Biochemist: A phenylalanine in a loop of the target sits amid the residues this minibinder faces. The target is a thioredoxin-dependent peroxiredoxin from the Asgard group, possibly one domain of it.

Target sequence: MSGGLQTGSKAPDFTLLEAPGKSITLSKELEKGPVVLVFYPADFSSTCQEELCTFRDAIATYNKLGANVFGISVDGIFSHAEFKKKNNLQFPLLSDWEKKTIHDYDIVLPDLAGMKEVAKRSVFVIGQDEVIKYAWVSDNPGKLPPFDKVKKAVEELSK

Starting binder: DEEEDRAEWEREFAEDMAKIAERMIKALAKLPDKSDEAREELEYWKTLLRIARERLAELDAAQ

Folding the sequences together gives this model.
């Protein structure tokens, strides 16, 4: 219905900036443990703030399960720095500035109030074998992910 | 009621976009010796501010 890569697909690799001169490569992070990718349309949306603050409040739970959380949007690294500061986010926000990653994950929202090609709100839980274990993708930028199902998917990986 | 919810969400989104764009433009303009990334982001926010204002004007005209 909403598109996006499905459970069982190999997660496309990426190297994206977290901050000036600091990048994150998915395949290297997967060597450390499972990864939760939280794609969102834009930093300045109240829905995006609510979503990321919910992951912030649960971050200790995800870390105890061995999973690292990364937010991803097409916004620049300076916008991400302000967004992290405003909301006291303690997990990295990655800049898909060139928009390659949203195309690779098949989650392009073509137009959002005049912004062209932003990320559909989505969550991917990826195992250390680089396979997508859980995928949720929404065409509705106002719809929050099912947080309990995301947590459950990570729990299943930690056994 | 989804149509009403969509219109209200789009207005809120455009208002938020304008506010943060104004703040980001001021913050980025103050940086000395801007990197290429900072210059690109500054122009991006100027574009977003224009888009947000146009969208808000469209929404106001539809009233």
């Amino acid at each position: 219905m909403s598109g996006g890569l499905q459970t069982g697909s190999k997660a496309p690799d990426f190297t994206l900036l977290e901050a000036p001169g600091k990048s994150i490569t998915l395949s290297k992070e997967l060597e450390k443990g499972p990864v939760v990718l939280v794609f969102y349309p834009a930093d300045f949306s109240s829905t995006c703030q609510e979503e990321l603050c919910t992951f912030r409040d649960a971050i200790a739970t995800y870390n105890k399960l061995g999973a690292n959380v990364f937010g991803i949007s097409v916004d620049g690294i300076f916008s991400h720095a302000e967004f992290k500061k405003k909301n006291n986010l303690q997990f990295p926000l990655l800049s898909d500035w060139e928009k390659k990653t949203i195309h690779d994950y098949d989650i392009v929202l073509p137009d959002l109030a005049g912004m062209k090609e932003v990320a559909k709100r989505s969550v991917f839980v990826i195992g250390q074998d680089e396979v997508i274990k859980y995928a949720w993708v929404s065409d509705n930028p106002g719809k929050l992910p099912p947080f309990d199902k995301v947590k459950k998917a990570v729990e299943e990986l930690s056994k | 009621d989804e149509e009403e919810d969509r219109a209200e969400w789009e207005r809120e989104f455009a208002e938020d976009m304008a506010k943060i764009a104004e703040r980001m433009i001021k913050a980025l303009a103050k940086l000395p010796d801007k990197s290429d990334e900072a210059r690109e982001e500054l122009e991006y926010w100027k574009t977003l501010l224009r888009i947000a204002r146009e969208r808000l004007a469209e929404l106001d005209a539809a009233q």

Structural biologist: That is the target's Phe44, and the binder lays two helices across it and the nearby Phe78. Every structure and binding effect here is computed, not measured. Each mutant is built on the best design so far, the reference, and compared with it.

Biochemist: What happens with D16F, L28F and W45D, spread over both helices?

Structural biologist: That mutant is a poorer predicted binder. In the reference, Asp16 and Trp45 rest against the target's Phe44, and Leu28 against Phe78. Trading tryptophan's broad ring for a small charged group may be costly, but the mutant cannot be placed reliably, so no single mutation can be blamed.

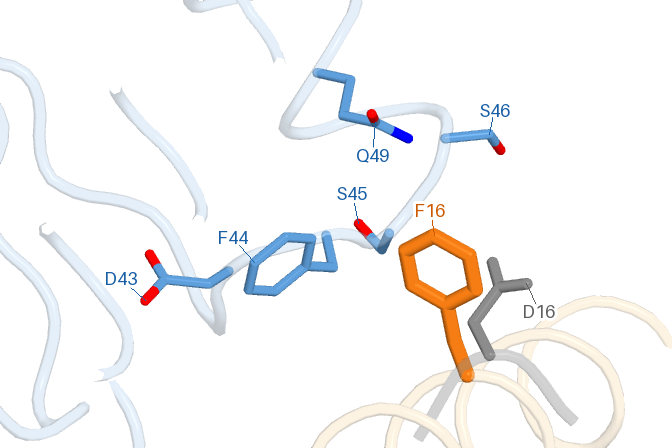
D16F near the target's Phe44, Ser45 and Ser46, with the old side chain gray, the new one orange and target residues blue. These views use one predicted model apiece and draw its polar contacts as dashes; the description keeps to bonds found in a majority of the models.

Biochemist: And W9V with M24F and E41N?

Structural biologist: Together they are predicted to diminish binding. Trp9 hydrogen-bonds to the target's Thr47 and covers Leu112, Pro141 and Gly142; Met24 meets Phe78; Glu41 hydrogen-bonds to the backbone from Ile77 to Ser79. The new arrangement is uncertain, though valine cannot supply that Thr47 bond and asparagine has less reach than glutamate.

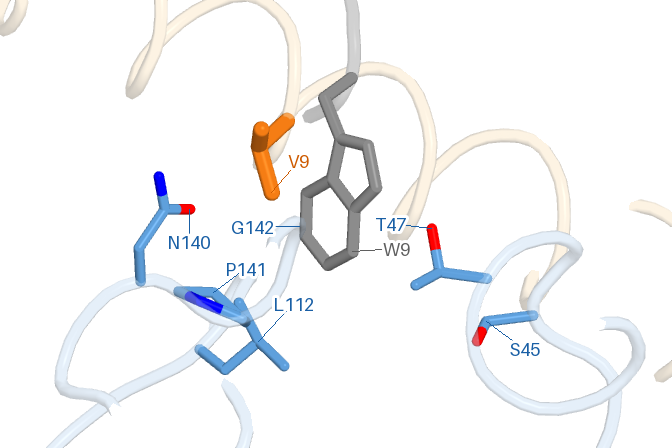
W9V beside the target's Thr47, Leu112, Pro141 and Gly142.

Biochemist: How about M17A, M24I and A38L?

Structural biologist: Predicted binding diminishes, and no dependable complex emerges. Met17 normally lies against the target's Phe44 and Met115, while Met24 and Ala38 both touch Phe78. Alanine could leave a gap at the first spot, and branched side chains could crowd the second.

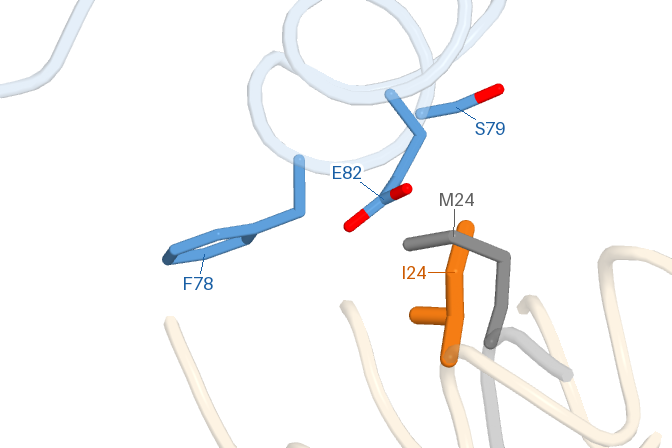
M24I with the target's Phe78, Ser79 and Glu82.

Biochemist: What does A14L do in the first helix?

Structural biologist: It is predicted to boost binding. Alanine makes no lasting contact, whereas leucine reaches the target's Ala113, probably burying a little more nonpolar surface. Leu14 joins the reference.

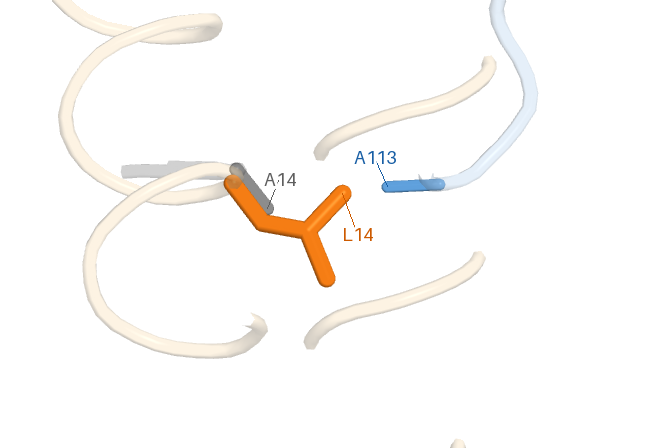
A14L next to the target's Ala113.

Biochemist: Take E10N, E12T, M17Y and E40M together.

Structural biologist: They make a poorer predicted binder. Glu10 and Glu12 only graze the target, but Met17 sits against its Phe44 and Met115, and Glu40 hydrogen-bonds to its Trp97. A rigid tyrosine might fit less well than flexible methionine; without a trustworthy pose, that stays a guess.

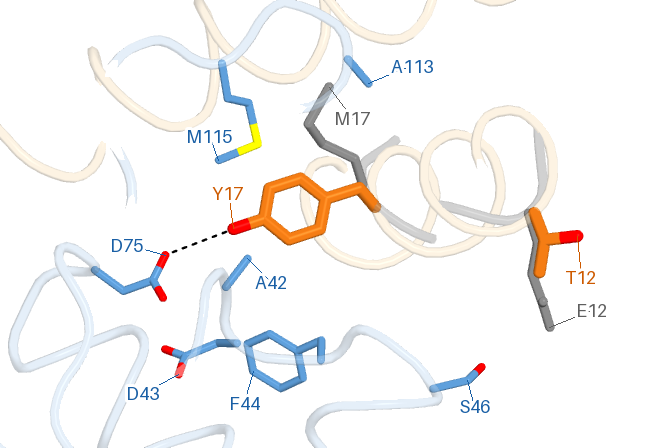
M17Y and E12T near the target's Phe44, Ser46 and Met115.

Biochemist: And I51R, in the second helix?

Structural biologist: This mutation is predicted to diminish binding. Ile51 lies against the target's Gly114, which has no side chain to pair with a charge. Arginine's position is unresolved, but a compact nonpolar group seems to suit that surface better.

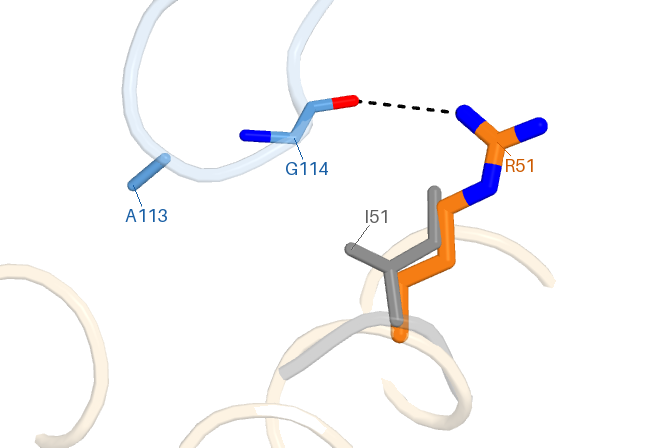
I51R beside the target's Ala113 and Gly114.

Biochemist: What of D16N, L31F, E40K and E41N?

Structural biologist: The result is a far poorer predicted binder, with no settled placement. Asp16 touches the target's Phe44 and Leu31 its Phe78, while the glutamates accept hydrogen bonds from Trp97 and the backbone around Phe78. Lysine cannot accept such bonds and asparagine may fall short, though the effects are entangled.

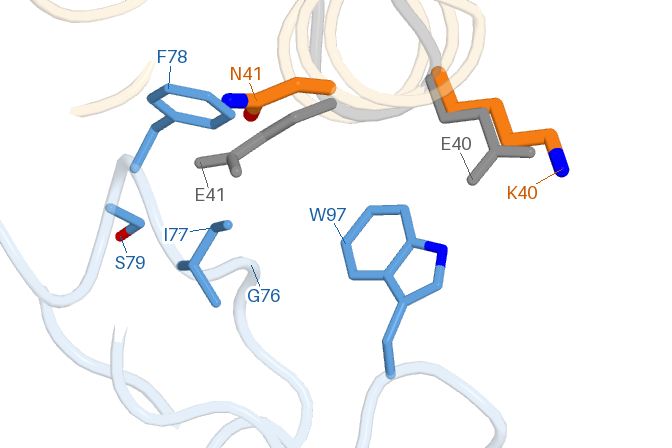
E41N and E40K, laid onto the earlier design's pose, near the target's Phe78, Ser79 and Trp97.

Biochemist: Then E41Y by itself?

Structural biologist: It is predicted to diminish binding sharply. Glu41's carboxylate suits the backbone NH groups of the target's Ile77, Phe78 and Ser79, where a short helix begins. A bulky, neutral tyrosine presumably cannot cap that helix in the same way, and the mutant finds no convincing pose.

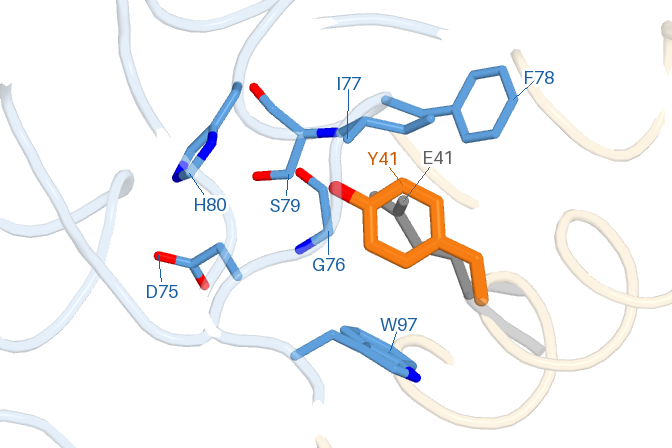
E41Y, laid onto the earlier design's pose, by the target's Ile77, Phe78 and Ser79.

Biochemist: What about L31E, in the connecting loop?

Structural biologist: A poorer predicted binder results. Leucine touches the target's Phe78; glutamate does not, and the binder shifts. Its Arg6 gains a hydrogen bond to the backbone of the target's Asp111, but Phe13 and Met17 both leave Phe44, apparently a bad exchange.

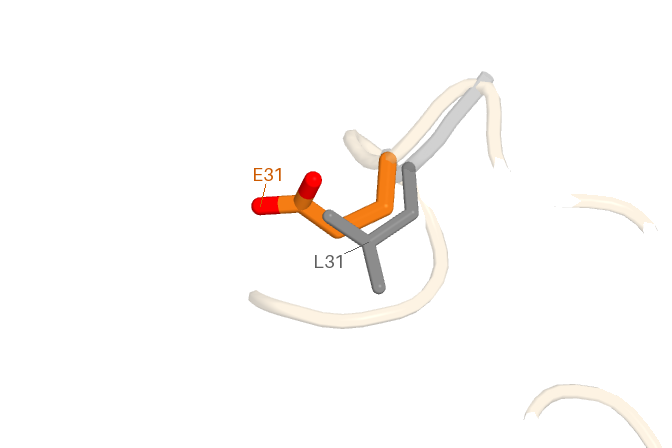
L31E, with the old binder laid onto the new pose and no target residue close enough to draw.

Biochemist: How do F13H, L14V and R23Q fare?

Structural biologist: They are predicted to diminish binding greatly. Phe13 nestles among the target's Ala42, Phe44, Ser45, Leu112, Ala113 and Met115, a largely nonpolar setting that may disfavor histidine. Valine has less reach toward Ala113, and glutamine cannot keep Arg23's salt bridge to Glu82. The structure is too uncertain to apportion blame.

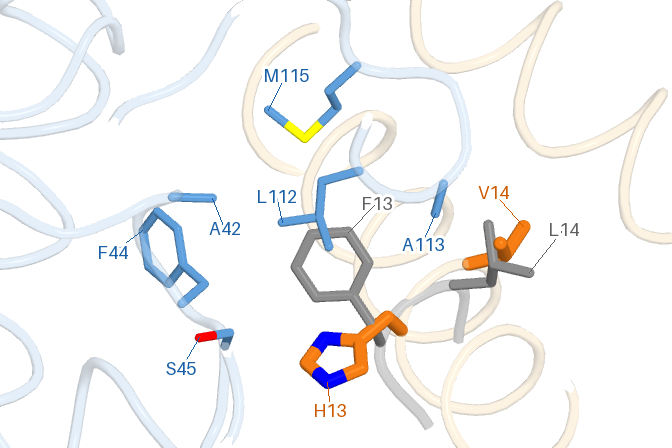
F13H and L14V among the target's Phe44, Leu112, Ala113 and Met115.

Biochemist: And I20Q, in the first helix?

Structural biologist: That gives a better predicted binder. Like isoleucine, glutamine lies against the target's Phe44, but its amide adds a hydrogen bond to Ser79. It seems to suit the border between nonpolar and polar surface, and Gln20 is carried forward.

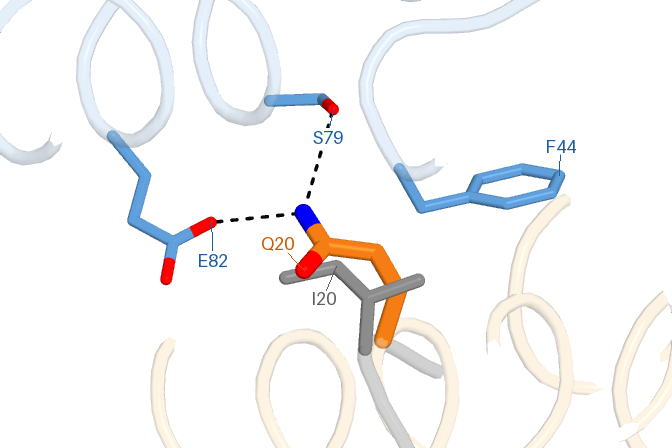
I20Q with the target's Phe44, Ser79 and Glu82.

Biochemist: One turn along, what does M24R do?

Structural biologist: It is predicted to diminish binding severely. Arginine forms a salt bridge with the target's Glu82, but gives up methionine's contacts with Phe78 and Ser79 and approaches the like-charged Lys85. The binder shifts, and its Leu28 and Leu31 also leave Phe78. Covering that ring evidently matters more than the new ion pair.

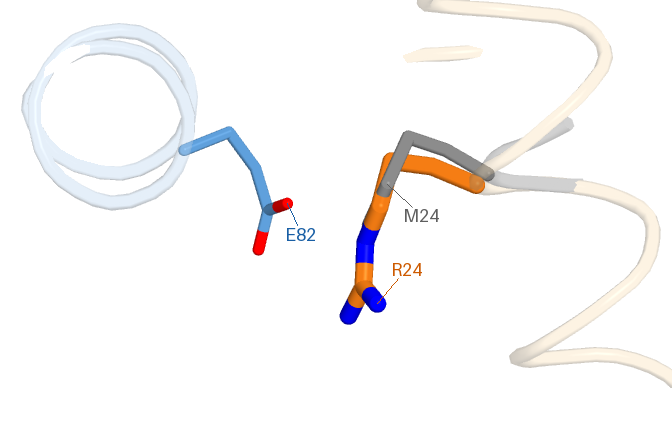
M24R and the target's Glu82, with the old binder laid onto the new pose.

Biochemist: Consider E10W, A38G, E41K and L48V.

Structural biologist: This is a much poorer predicted binder, and its placement is unclear. Glu10, Ala38 and Leu48 ordinarily meet the target's Ala113, Phe78 and Met115, respectively. Lysine at 41 would offer a positive charge to backbone NH groups, and glycine may loosen the helix, but neither is tested alone.

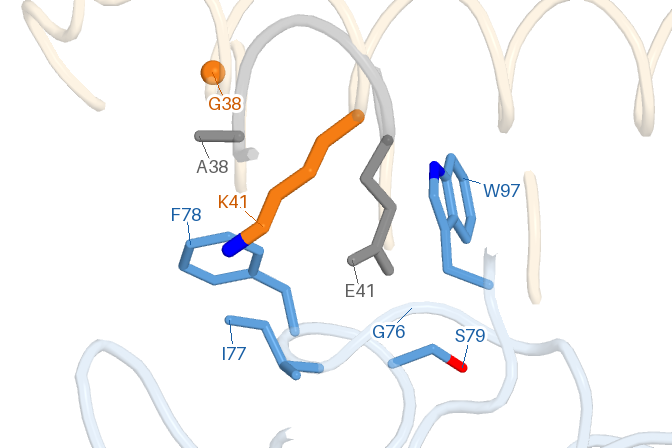
E41K and A38G, laid onto the earlier design's pose, near the target's Ile77, Phe78 and Trp97.

Biochemist: What about A29T, late in the first helix?

Structural biologist: Predicted binding is essentially unchanged. Neither alanine nor threonine keeps in contact with the target, and the reference retains Ala29.

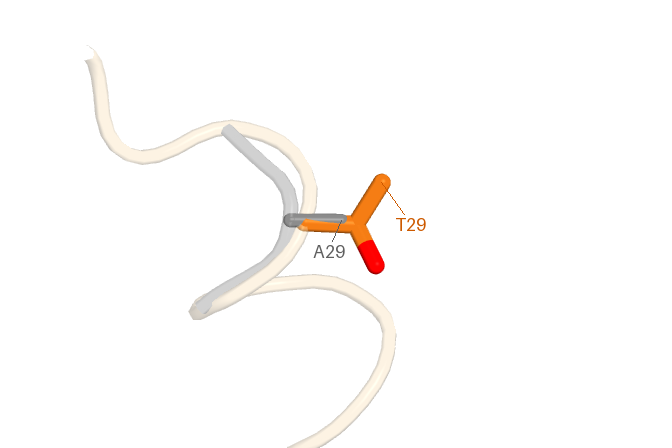
A29T, with no target residue near enough to draw.

Biochemist: And F13Y, M24F, L28E and E37K?

Structural biologist: The combination is predicted to diminish binding markedly. Tyrosine would bring a hydroxyl into Phe13's mostly nonpolar niche. Met24 and Leu28, both on the target's Phe78, become bulkier and charged respectively, and Glu37, against Ile77, reverses its charge. With no credible pose, any of these could contribute.

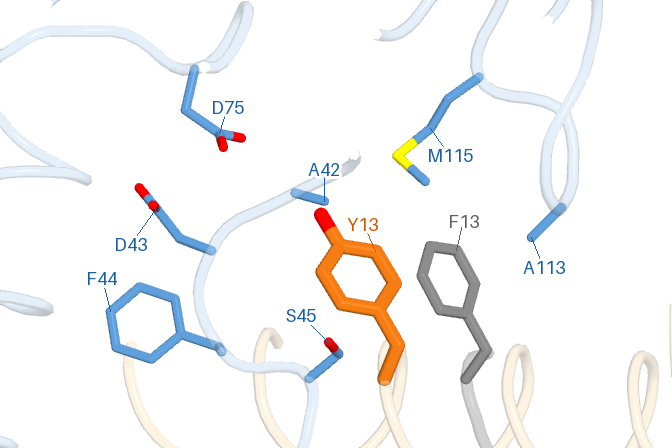
F13Y among the target's Ala42, Phe44, Ala113 and Met115.

Biochemist: How does the mutant with D1N, E12Q and E37M compare?

Structural biologist: It is a better predicted binder. Glu37 meets just the target's Ile77, whereas methionine also reaches its Leu17 and Phe78, although the binder's Leu31 leaves Phe78. Asn1 and Gln12 make no sustained contact. The wider nonpolar contact is a plausible cause, but all three remove negative charge, and all enter the reference together.

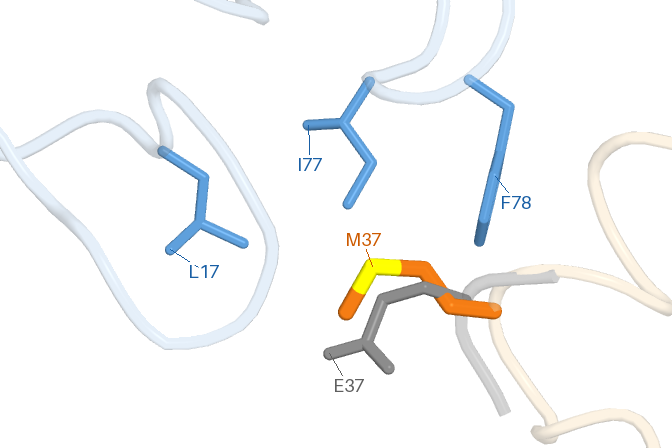
E37M against the target's Leu17, Ile77 and Phe78.

Biochemist: Does A29T behave differently on this reference?

Structural biologist: Again it is predicted to leave binding about the same. Position 29 stays clear of the target with either side chain, so alanine remains.

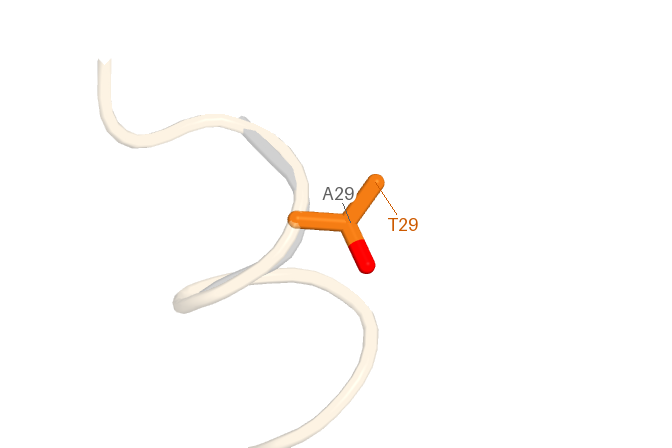
A29T, with no target residue within drawing range.

Biochemist: What comes of M17L, Y44H and R55Y?

Structural biologist: They yield a far poorer predicted binder. Yet the binder's Leu17 still meets the target's Phe44 and Met115, His44 still meets Trp97, and Tyr55 rests on Ala113, which arginine only brushes. The contacts do not explain the drop.

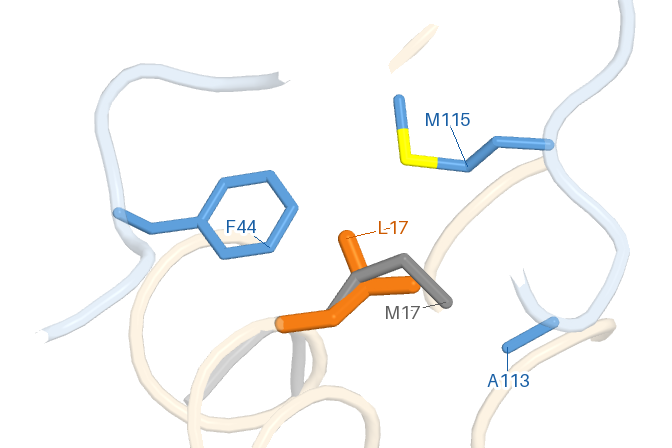
M17L with the target's Phe44, Ala113 and Met115.

Biochemist: And E2N, E10I, E40A and Y44A?

Structural biologist: These are predicted to boost binding, and all are kept. Isoleucine takes over Glu10's contact with the target's Ala113, perhaps a better nonpolar match, while position 2 stays off the interface. The alanines scarcely reach Trp97, so Glu40's hydrogen bond and Tyr44's contact appear dispensable here. No mutation earns the credit alone.

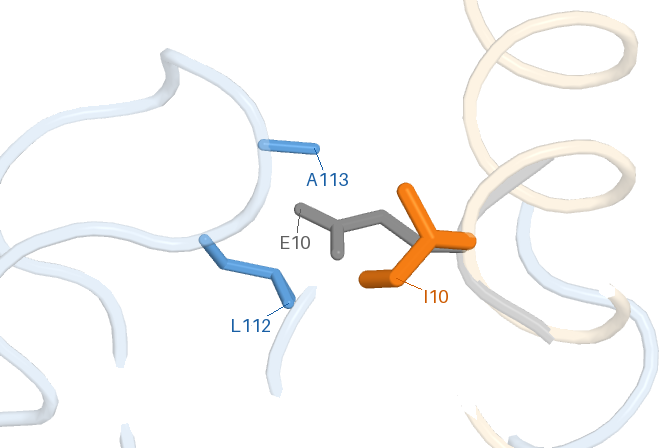
E10I beside the target's Leu112 and Ala113.

Biochemist: Which design comes out best overall?

Structural biologist: That one, a far better predicted binder than the start, with a confidently modelled interface. It carries D1N, E2N, E10I, E12Q, A14L, I20Q, E37M, E40A and Y44A.

Final binder: NNEEDRAEWIRQFLEDMAKQAERMIKALAKLPDKSDMARAELEAWKTLLRIARERLAELDAAQ

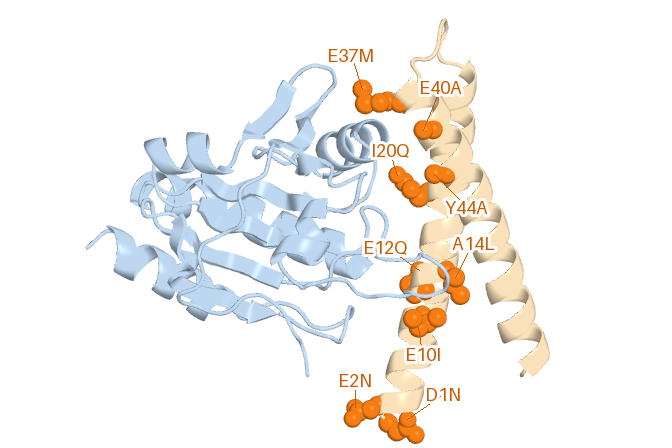
The whole final complex, with the target pale blue, the binder pale orange and side chains that differ from the start as orange spheres.

Biochemist: So what does this target want from a binder?

Structural biologist: The predictions favor nonpolar cover for both phenylalanines. The binder's Phe13, Met17 and Trp45 gather around the target's Phe44, and its Met24, Leu28 and Ala38 around Phe78, with Met37 on the neighboring Leu17 and Ile77. Along the target's loop from Leu112 to Met115, they favor Trp9, Ile10, Leu14, Leu48 and Ile51. Many of these positions change only in groups, so their individual preferences are less certain.

Polar groups are favored where they have a well-placed partner: Glu41 at the backbone of the target's Phe78 and Ser79, Trp9's ring NH at Thr47, and Gln20, whose hydrogen bond goes to Glu82 in the final model. Position 29 accepts alanine or threonine, and close contact with Trp97 from positions 40 and 44 looks optional. The predictions argue against tyrosine in place of Glu41, and against the charges tried at the nonpolar positions 24, 31 and 51, even when one brings a salt bridge.